# Fitting a minibinder to Pseudomonas acyl carrier protein

Exposed hydrocarbon and negative charge lie side by side on this site of Pseudomonas acyl carrier protein. The chemical problem is to cover its leucines, isoleucines and methionine without leaving nearby carboxylates cut off from water or polar partners. All structures and binding outcomes here come from computation, and none has been measured.

Target sequence: MDITSDPETLIYSIVADKKHLPHSQMTRDKRFRDDLAVNSMDALEILIMVEDQFSIEIPDEVSIDFATVGQLIEHVEVSRYRPIK

Starting binder, 82 residues: MFEERKARIEELFREIARRRGDDVEIDDRFVNLAVLPFNVYEGGDTATEEEIIDFVERAYEPLKKRAERRAAREARERAARQ

Structure prediction before any mutation:
Amino acid sequence: MDITSDPETLIYSIVADKKHLPHSQMTRDKRFRDDLAVNSMDALEILIMVEDQFSIEIPDEVSIDFATVGQLIEHVEVSRYRPIK
Amino acid sequence: MFEERKARIEELFREIARRRGDDVEIDDRFVNLAVLPFNVYEGGDTATEEEIIDFVERAYEPLKKRAERRAAREARERAARQ
């Protein structure tokens, strides 16, 4: 993958595409349920697409805790990052 | 309520797996990702049987891929300990 984008940009794309919203509307403070109207199928697909994109597995009990797009991004940044050295 | 909904979702996933001839284990790790968001976002008991069936049919393949990725990762980890 040509990854000139950080996880933030990729996750914004996943969420915006799923909800048919302009990517420019995505910010970290957007709430999945209250701001983006994410339903159960949306949530499932977003989480699985993110897991696949970044080769991680998000624990089930943590998945319910993502109230905002930023919380998901932060989890991915912590989970995926590996020091280059 | 929640337990009834989870049991029904599990039953439906097992039916799909049997129908397709898939060798996938329908355990809590398979089901929980479908159940938790469904209960949070769909208001729990308001979903009709048809809505539950439709959700399960659409969720099966993504969850199967997720389970396959998990199984592959665990197999690599076992091999690495040898």
């Amino acid at each position: 993958m040509d990854i000139t984008s950080d996880p933030e940009t990729l996750i914004y794309s996943i969420v915006a595409d799923k909800k048919h919203l302009p990517h420019s509307q995505m910010t970290r403070d957007k709430r999945f349920r209250d701001d983006l109207a994410v339903n159960s199928m949306d949530a499932l697909e977003i989480l699985i697409m993110v897991e696949d994109q970044f080769s991680i597995e998000i624990p089930d009990e943590v998945s319910i805790d993502f109230a905002t797009v930023g919380q998901l991004i932060e989890h991915v940044e912590v989970s995926r990052y590996r020091p280059i050295k | 309520m929640f337990e009834e909904r989870k049991a029904r979702i599990e039953e439906l996933f097992r039916e799909i797996a049997r129908r397709r001839g898939d060798d996938v284990e329908i355990d809590d790790r398979f089901v929980n990702l479908a159940v938790l968001p469904f209960n949070v976002y769909e208001g729990g008991d308001t979903a009709t049987e048809e809505e539950i069936i439709d959700f399960v049919e659409r969720a099966y393949e993504p969850l199967k891929k997720r389970a396959e990725r998990r199984a592959a990762r665990e197999a690599r980890e076992r091999a690495a300990r040898q």

Each candidate is made from the best design so far and compared with it. Residues belong to the binder unless identified as the target's.

## Asn32Arg/Arg58Met/Leu63Tyr/Arg70Lys

Q: What does Asn32Arg/Arg58Met/Leu63Tyr/Arg70Lys do to predicted affinity?

A: It lowers it sharply, so the starting design stays. Originally, Asn32 rests against target Asp60, Arg58 grazes target Met41, Leu63 covers target Leu44, and Arg70 pairs with target Glu57. The candidate cannot be placed reliably on the target, so contacts cannot explain the loss.

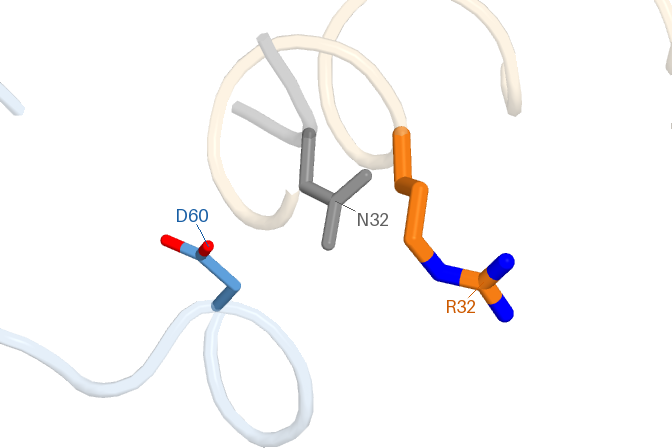
Asn32Arg, overlaid on the earlier pose near target Asp60, with the old side chain gray, the new one orange and the target residue blue. Only one of the repeated predictions is pictured each time, with dashes for its possible hydrogen bonds; the text follows the consensus of the predictions, so the two can differ.

## Val40Tyr/Arg58Ala

Q: What's the likely effect of Val40Tyr/Arg58Ala?

A: No real change in binding is predicted, and neither mutation is kept. In helix 2, Tyr40 retains valine's contact with target Ile64 and adds packing and a backbone hydrogen bond with target Arg33. In helix 3, Ala58 settles against target Met41. Glu42 loses its hydrogen bond to the backbone of target Ser40, perhaps offsetting these additions.

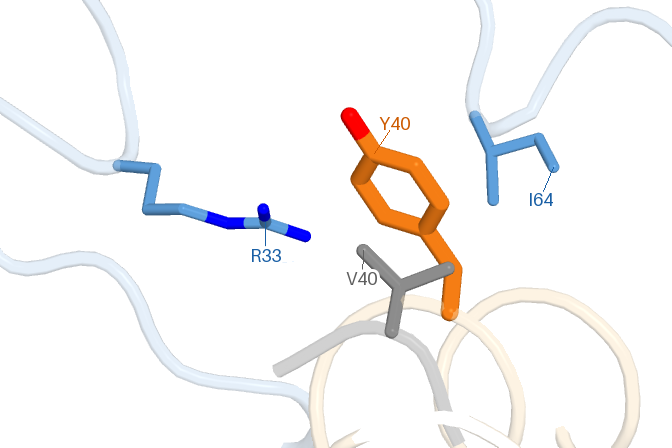
Val40Tyr beside target Arg33 and Ile64.

## Leu33Phe/Val40Lys

Q: Does Leu33Phe/Val40Lys outperform the best design so far?

A: Yes, it is predicted to bind better, and both mutations carry forward. In helix 2, Leu33 touches target Leu44 and Ile48; the broader phenylalanine also reaches target Leu47, Ile58, Asp60 and Ser63. Lys40 still lies against target Ile64, now hydrogen-bonding to that residue's backbone and, through its own backbone, to target Arg33. Fuller hydrophobic coverage and new polar links could both contribute.

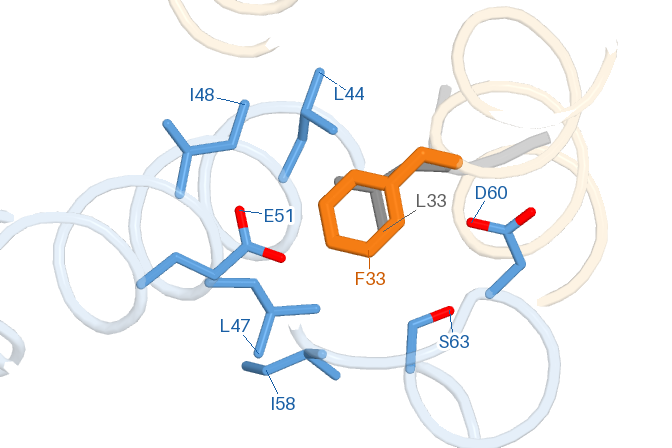
Leu33Phe among target Leu44, Leu47, Ile48, Ile58, Asp60 and Ser63.

## Pro37Ile/Ala71Arg

Q: Would adopting Pro37Ile/Ala71Arg improve the binder?

A: Yes, modelled binding improves, and both are kept. Pro37 only skims the target, whereas Ile37 sits against target Ser40 and Leu44. Isoleucine offers more hydrocarbon and restores a backbone NH, which may suit helix 2. Position 71 makes no lasting contact either way. Leu36 gains target Ile64, while Asn32 leaves target Asp60 and Phe33 leaves target Ile58.

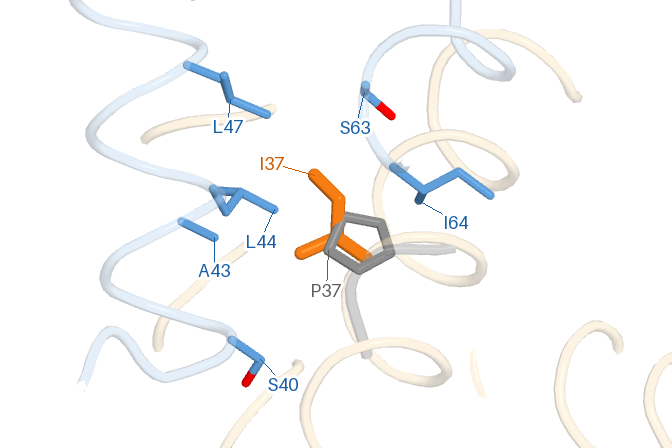
Pro37Ile near target Ser40, Leu44, Leu47 and Ser63.

## Met1Ser/Asp23Thr/Leu36Asn/Gly44Glu

Q: What does Met1Ser/Asp23Thr/Leu36Asn/Gly44Glu do to computed affinity?

A: It raises it, and all four carry forward. Asn36 trades leucine's packing against target Asp60 and Ile64 for a hydrogen bond to the backbone of target Asp60. Asn32 regains that same aspartate, and Ile37 reaches target Ser63. The new bond is a plausible cause, although the three loop mutations, which lack steady target contacts, may act indirectly.

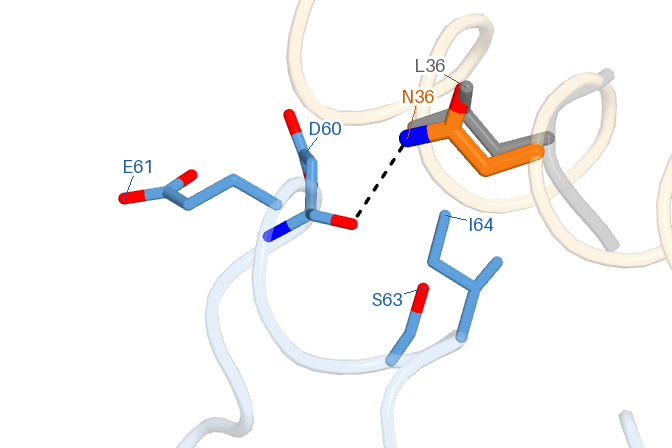
Leu36Asn beside target Asp60, Glu61, Ser63 and Ile64.

## Asn36His/Leu63Phe

Q: What's the likely effect of Asn36His/Leu63Phe?

A: A large loss in binding is predicted. His36 gives up the bond to target Asp60 and leans on target Ile64. Phe63 touches target Leu44 as leucine does, but Phe33 loses target Leu44 and Ile48. The added ring may crowd this patch, though its effect cannot be separated from histidine's.

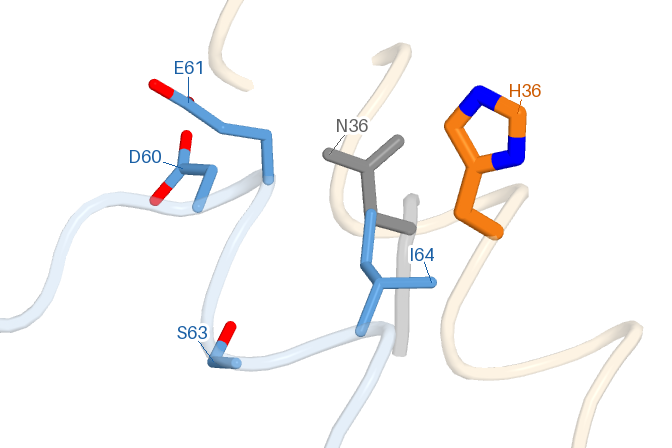
Asn36His beside target Asp60, Glu61, Ser63 and Ile64.

## Lys40Glu/Glu77Pro

Q: Is it fair to say that Lys40Glu/Glu77Pro outperforms the best design so far?

A: No, predicted binding is on par, and neither is adopted. Glu40 exchanges lysine's hydrogen bonds to the backbones of target Ile64 and Phe66 for a salt bridge with target Arg33, possibly an even trade. Its own backbone bond and packing persist. Pro77 drops glutamate's contact with target Lys85.

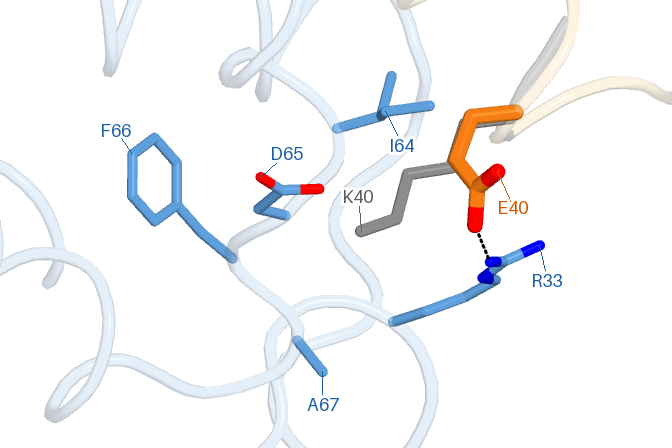
Lys40Glu near target Arg33, Ile64 and Phe66.

## Phe33Tyr/Arg58Lys/Arg66Lys/Glu77Asp

Q: Would switching to Phe33Tyr/Arg58Lys/Arg66Lys/Glu77Asp improve binding?

A: No, it is a predicted setback. Tyr33 hydrogen-bonds to target Glu51 but loses target Leu47 and Ile48. Lys66 keeps the salt bridge to target Glu51 without arginine's packing against target Ile48 or its bond to the backbone of target Ile58. Lys58 still touches target Met41, and Asp77 lets go of target Lys85. Together, these conservative changes seem to thin the hydrophobic coverage.

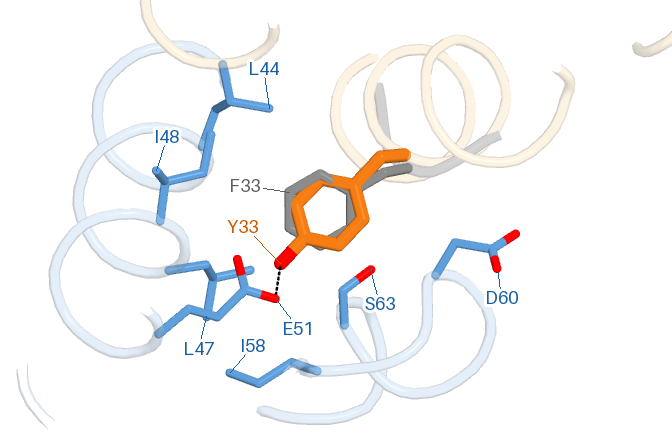
Phe33Tyr among target Leu44, Leu47, Ile48 and Glu51.

## Pro62Ile/Arg66Tyr

Q: What does Pro62Ile/Arg66Tyr do to modelled affinity?

A: It lowers it greatly. Ile62 meets target Met41, Leu44 and Glu45, where proline hardly engages. Tyr66 retains only target Ile48, losing arginine's salt bridge and hydrogen bond. Arg29 takes over those polar partners, but Phe33 loses target Leu44 and Leu47, suggesting a disturbed central fit.

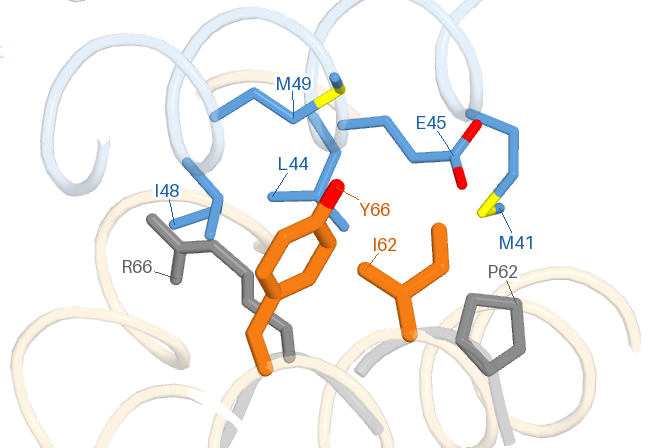
Arg66Tyr and Pro62Ile near target Met41, Leu44, Glu45 and Ile48, with the old binder overlaid on the new pose.

## Arg29Tyr/Arg69Tyr

Q: What's the likely effect of Arg29Tyr/Arg69Tyr?

A: Weaker binding is expected. Tyr29 rests on target Glu57, which arginine only brushes. Tyr69 stays against target Asp52 but cannot form the salt bridge. Removing two positive charges beside these acids probably costs more than the rings repay.

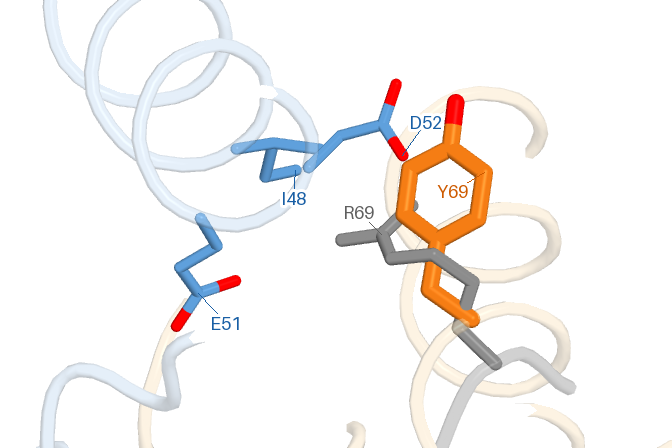
Arg69Tyr beside target Ile48, Glu51 and Asp52.

## Arg58Met/Leu63Glu

Q: Does Arg58Met/Leu63Glu outperform the best design so far?

A: No, its predicted binding falls far short. Met58 extends from target Met41 to target Leu44 and Glu45, but Glu63 abandons leucine's contact with target Leu44. Phe33 also loses target Ile48, and Asn36 its hydrogen bond. A carboxylate is probably ill suited to a greasy patch on an acidic protein.

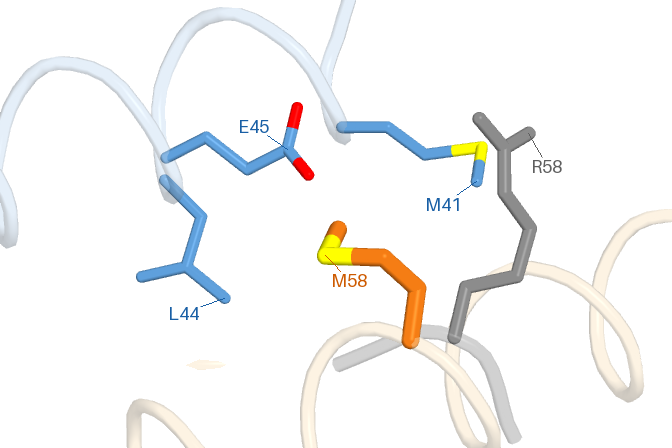
Arg58Met beside target Met41, Leu44 and Glu45.

## Ala34Leu/Arg66Pro

Q: Would adopting Ala34Leu/Arg66Pro improve binding?

A: No, it is a major computed setback. Leu34 firms up alanine's marginal contact with target Leu44. Pro66 keeps target Ile48 but forfeits the polar links to target Glu51 and Ile58. Proline may also distort helix 3, where Phe55 loses target Met41.

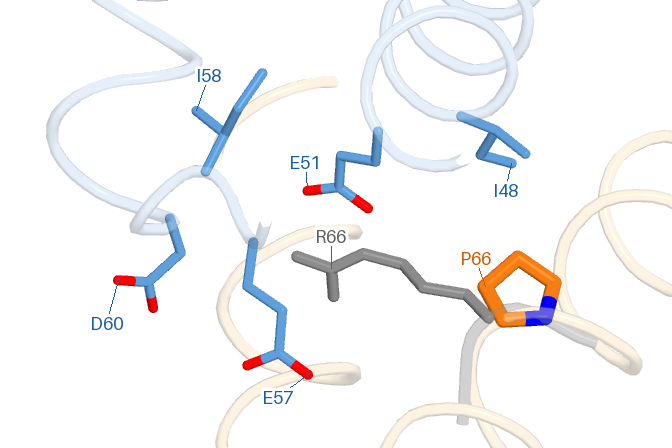
Arg66Pro near target Ile48, Glu51 and Ile58.

## Tyr41Phe/Arg66Phe

Q: What does Tyr41Phe/Arg66Phe do to predicted affinity?

A: It lowers it steeply. Phe41 preserves tyrosine's contacts with target Arg33, Val38, Asn39, Ser40 and Ala43. Phe66 still touches target Ile48 and Glu51 but makes neither of arginine's polar bonds, and Arg73 loses its bridge to target Glu57. This points toward position 66, without excluding a role for the missing hydroxyl.

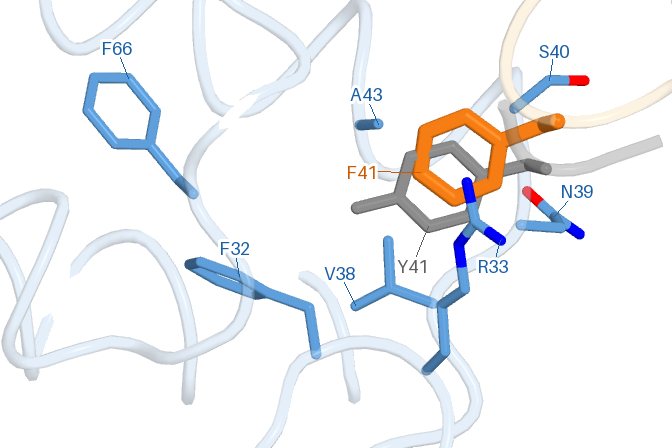
Tyr41Phe among target Arg33, Val38, Asn39, Ser40 and Ala43.

## Phe55Glu/Glu77Leu

Q: What's the likely effect of Phe55Glu/Glu77Leu?

A: A loss in binding is predicted. Phe55 covers target Ser40 and Met41, and Glu77 touches target Lys85; neither replacement holds a steady contact. Uncovering methionine seems the likelier cost, since Lys40Glu/Glu77Pro sheds the lysine contact with no net penalty.

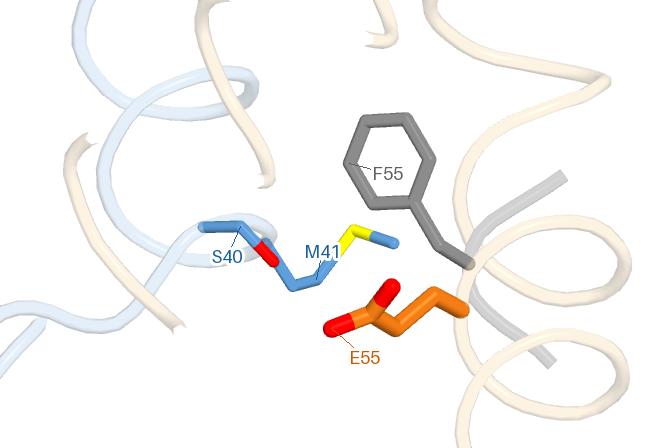
Phe55Glu beside target Ser40 and Met41.

## Pro62Ile/Arg73Gly

Q: Is Pro62Ile/Arg73Gly expected to outperform the best design so far?

A: No, it underperforms in modelled binding. Ile62 replaces proline's faint contacts with packing against target Glu45 and Ile48, while Gly73 loses the salt bridge to target Glu57. Arg29 picks up that acid, so contacts alone leave the result unclear. Glycine may loosen helix 3.

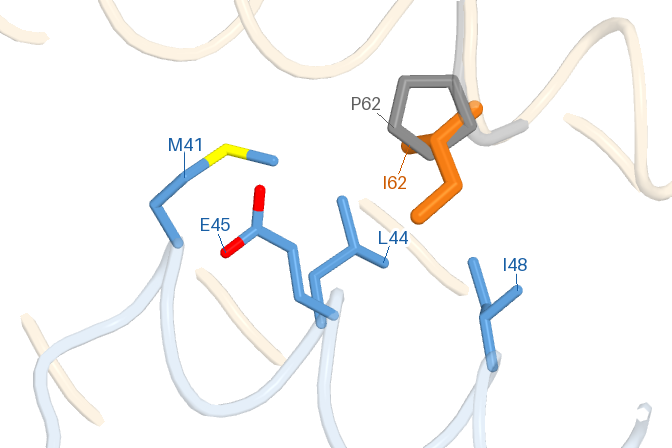
Pro62Ile near target Met41, Leu44, Glu45 and Ile48.

## Arg19Glu/Arg29Ile/Lys40Ala/Arg58Gly

Q: Would switching to Arg19Glu/Arg29Ile/Lys40Ala/Arg58Gly improve binding?

A: No, the prediction is a setback. Ala40 keeps its backbone bond and packing but loses lysine's hydrogen bonds to target Ile64 and Phe66. Gly58 scarcely reaches arginine's partner, target Met41, and neither Glu19 nor Ile29 engages the target. Removing four positive charges may also weaken attraction to this acidic surface.

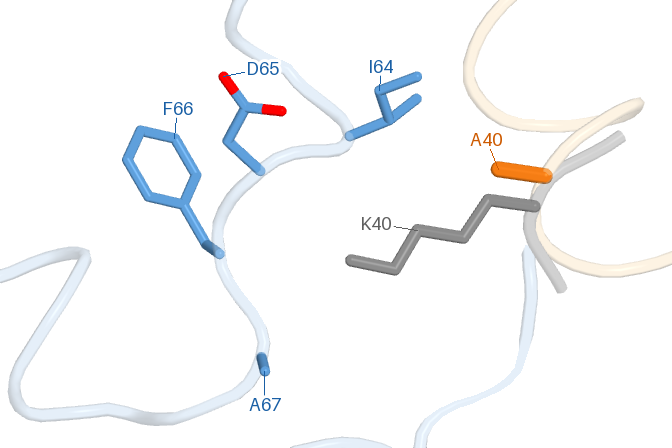
Lys40Ala beside target Ile64, Asp65, Phe66 and Ala67.

## Phe33Tyr/Asn36Met/Ile37Met/Phe55Leu

Q: What does Phe33Tyr/Asn36Met/Ile37Met/Phe55Leu do to computed affinity?

A: It lowers it. Tyr33 hydrogen-bonds to target Ser63 but leaves target Leu44, Leu47 and Ile48. Both methionines touch target Ile64, with Met36 losing asparagine's hydrogen bond and Met37 losing target Ser40, Leu47 and Ser63. Leu55 no longer covers target Met41. Poorer hydrophobic fit is a reasonable inference, though no mutation is isolated.

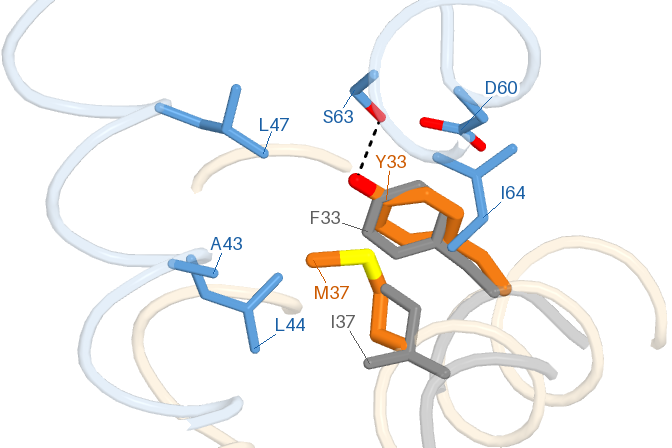
Phe33Tyr and Ile37Met near target Leu44, Leu47, Ser63 and Ile64, with the old binder overlaid on the new pose.

## Met1Ser/Asp23Thr/Leu33Phe/Leu36Asn/Pro37Ile/Val40Lys/Gly44Glu/Ala71Arg

The best design overall combines these mutations from the third, fourth and fifth candidates. It is predicted to bind far better than the start, with a confidently modelled interface.

Final sequence: SFEERKARIEELFREIARRRGDTVEIDDRFVNFAVNIFNKYEGEDTATEEEIIDFVERAYEPLKKRAERRRAREARERAARQ

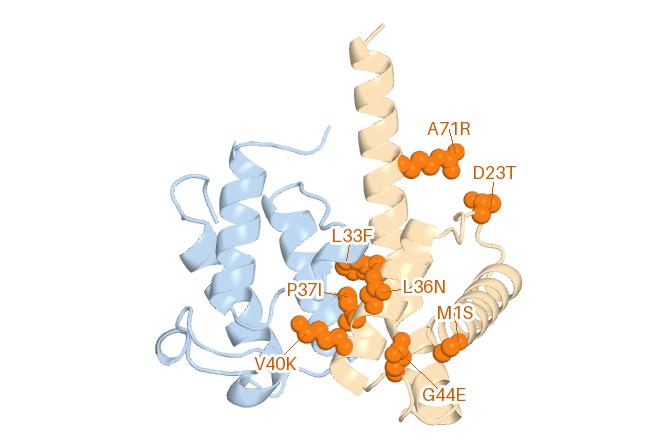
The final complex, with the target pale blue, the binder pale orange and side chains that differ from the start as orange spheres.

## What this target wants

The predictions favor a hydrophobic center. Phe33, Ile37 and Leu63 together cover target Leu44, Leu47 and Ile48, while Phe55 and Ala59 cover target Met41. Nearby, Tyr41 lies against the target loop at Val38 and Asn39.

Around that center they favor hydrogen bonds to the target backbone, from Asn36, Lys40 and Glu42, although position 40 appears to accept glutamate too. Along helix 3 they favor arginines: Arg66 for target Glu51, Arg69 for target Asp52, and Arg70 and Arg73 for target Glu57. Arg66 combines charge, packing and hydrogen bonding, and every candidate replacing it fares worse.

Because mutations always come in groups, advice on single positions remains inference. The predictions disfavor tyrosine at 33, acids at 55 or 63, aromatic rings at 63, proline or glycine in place of the helix 3 arginines, and trading salt bridges for packing alone.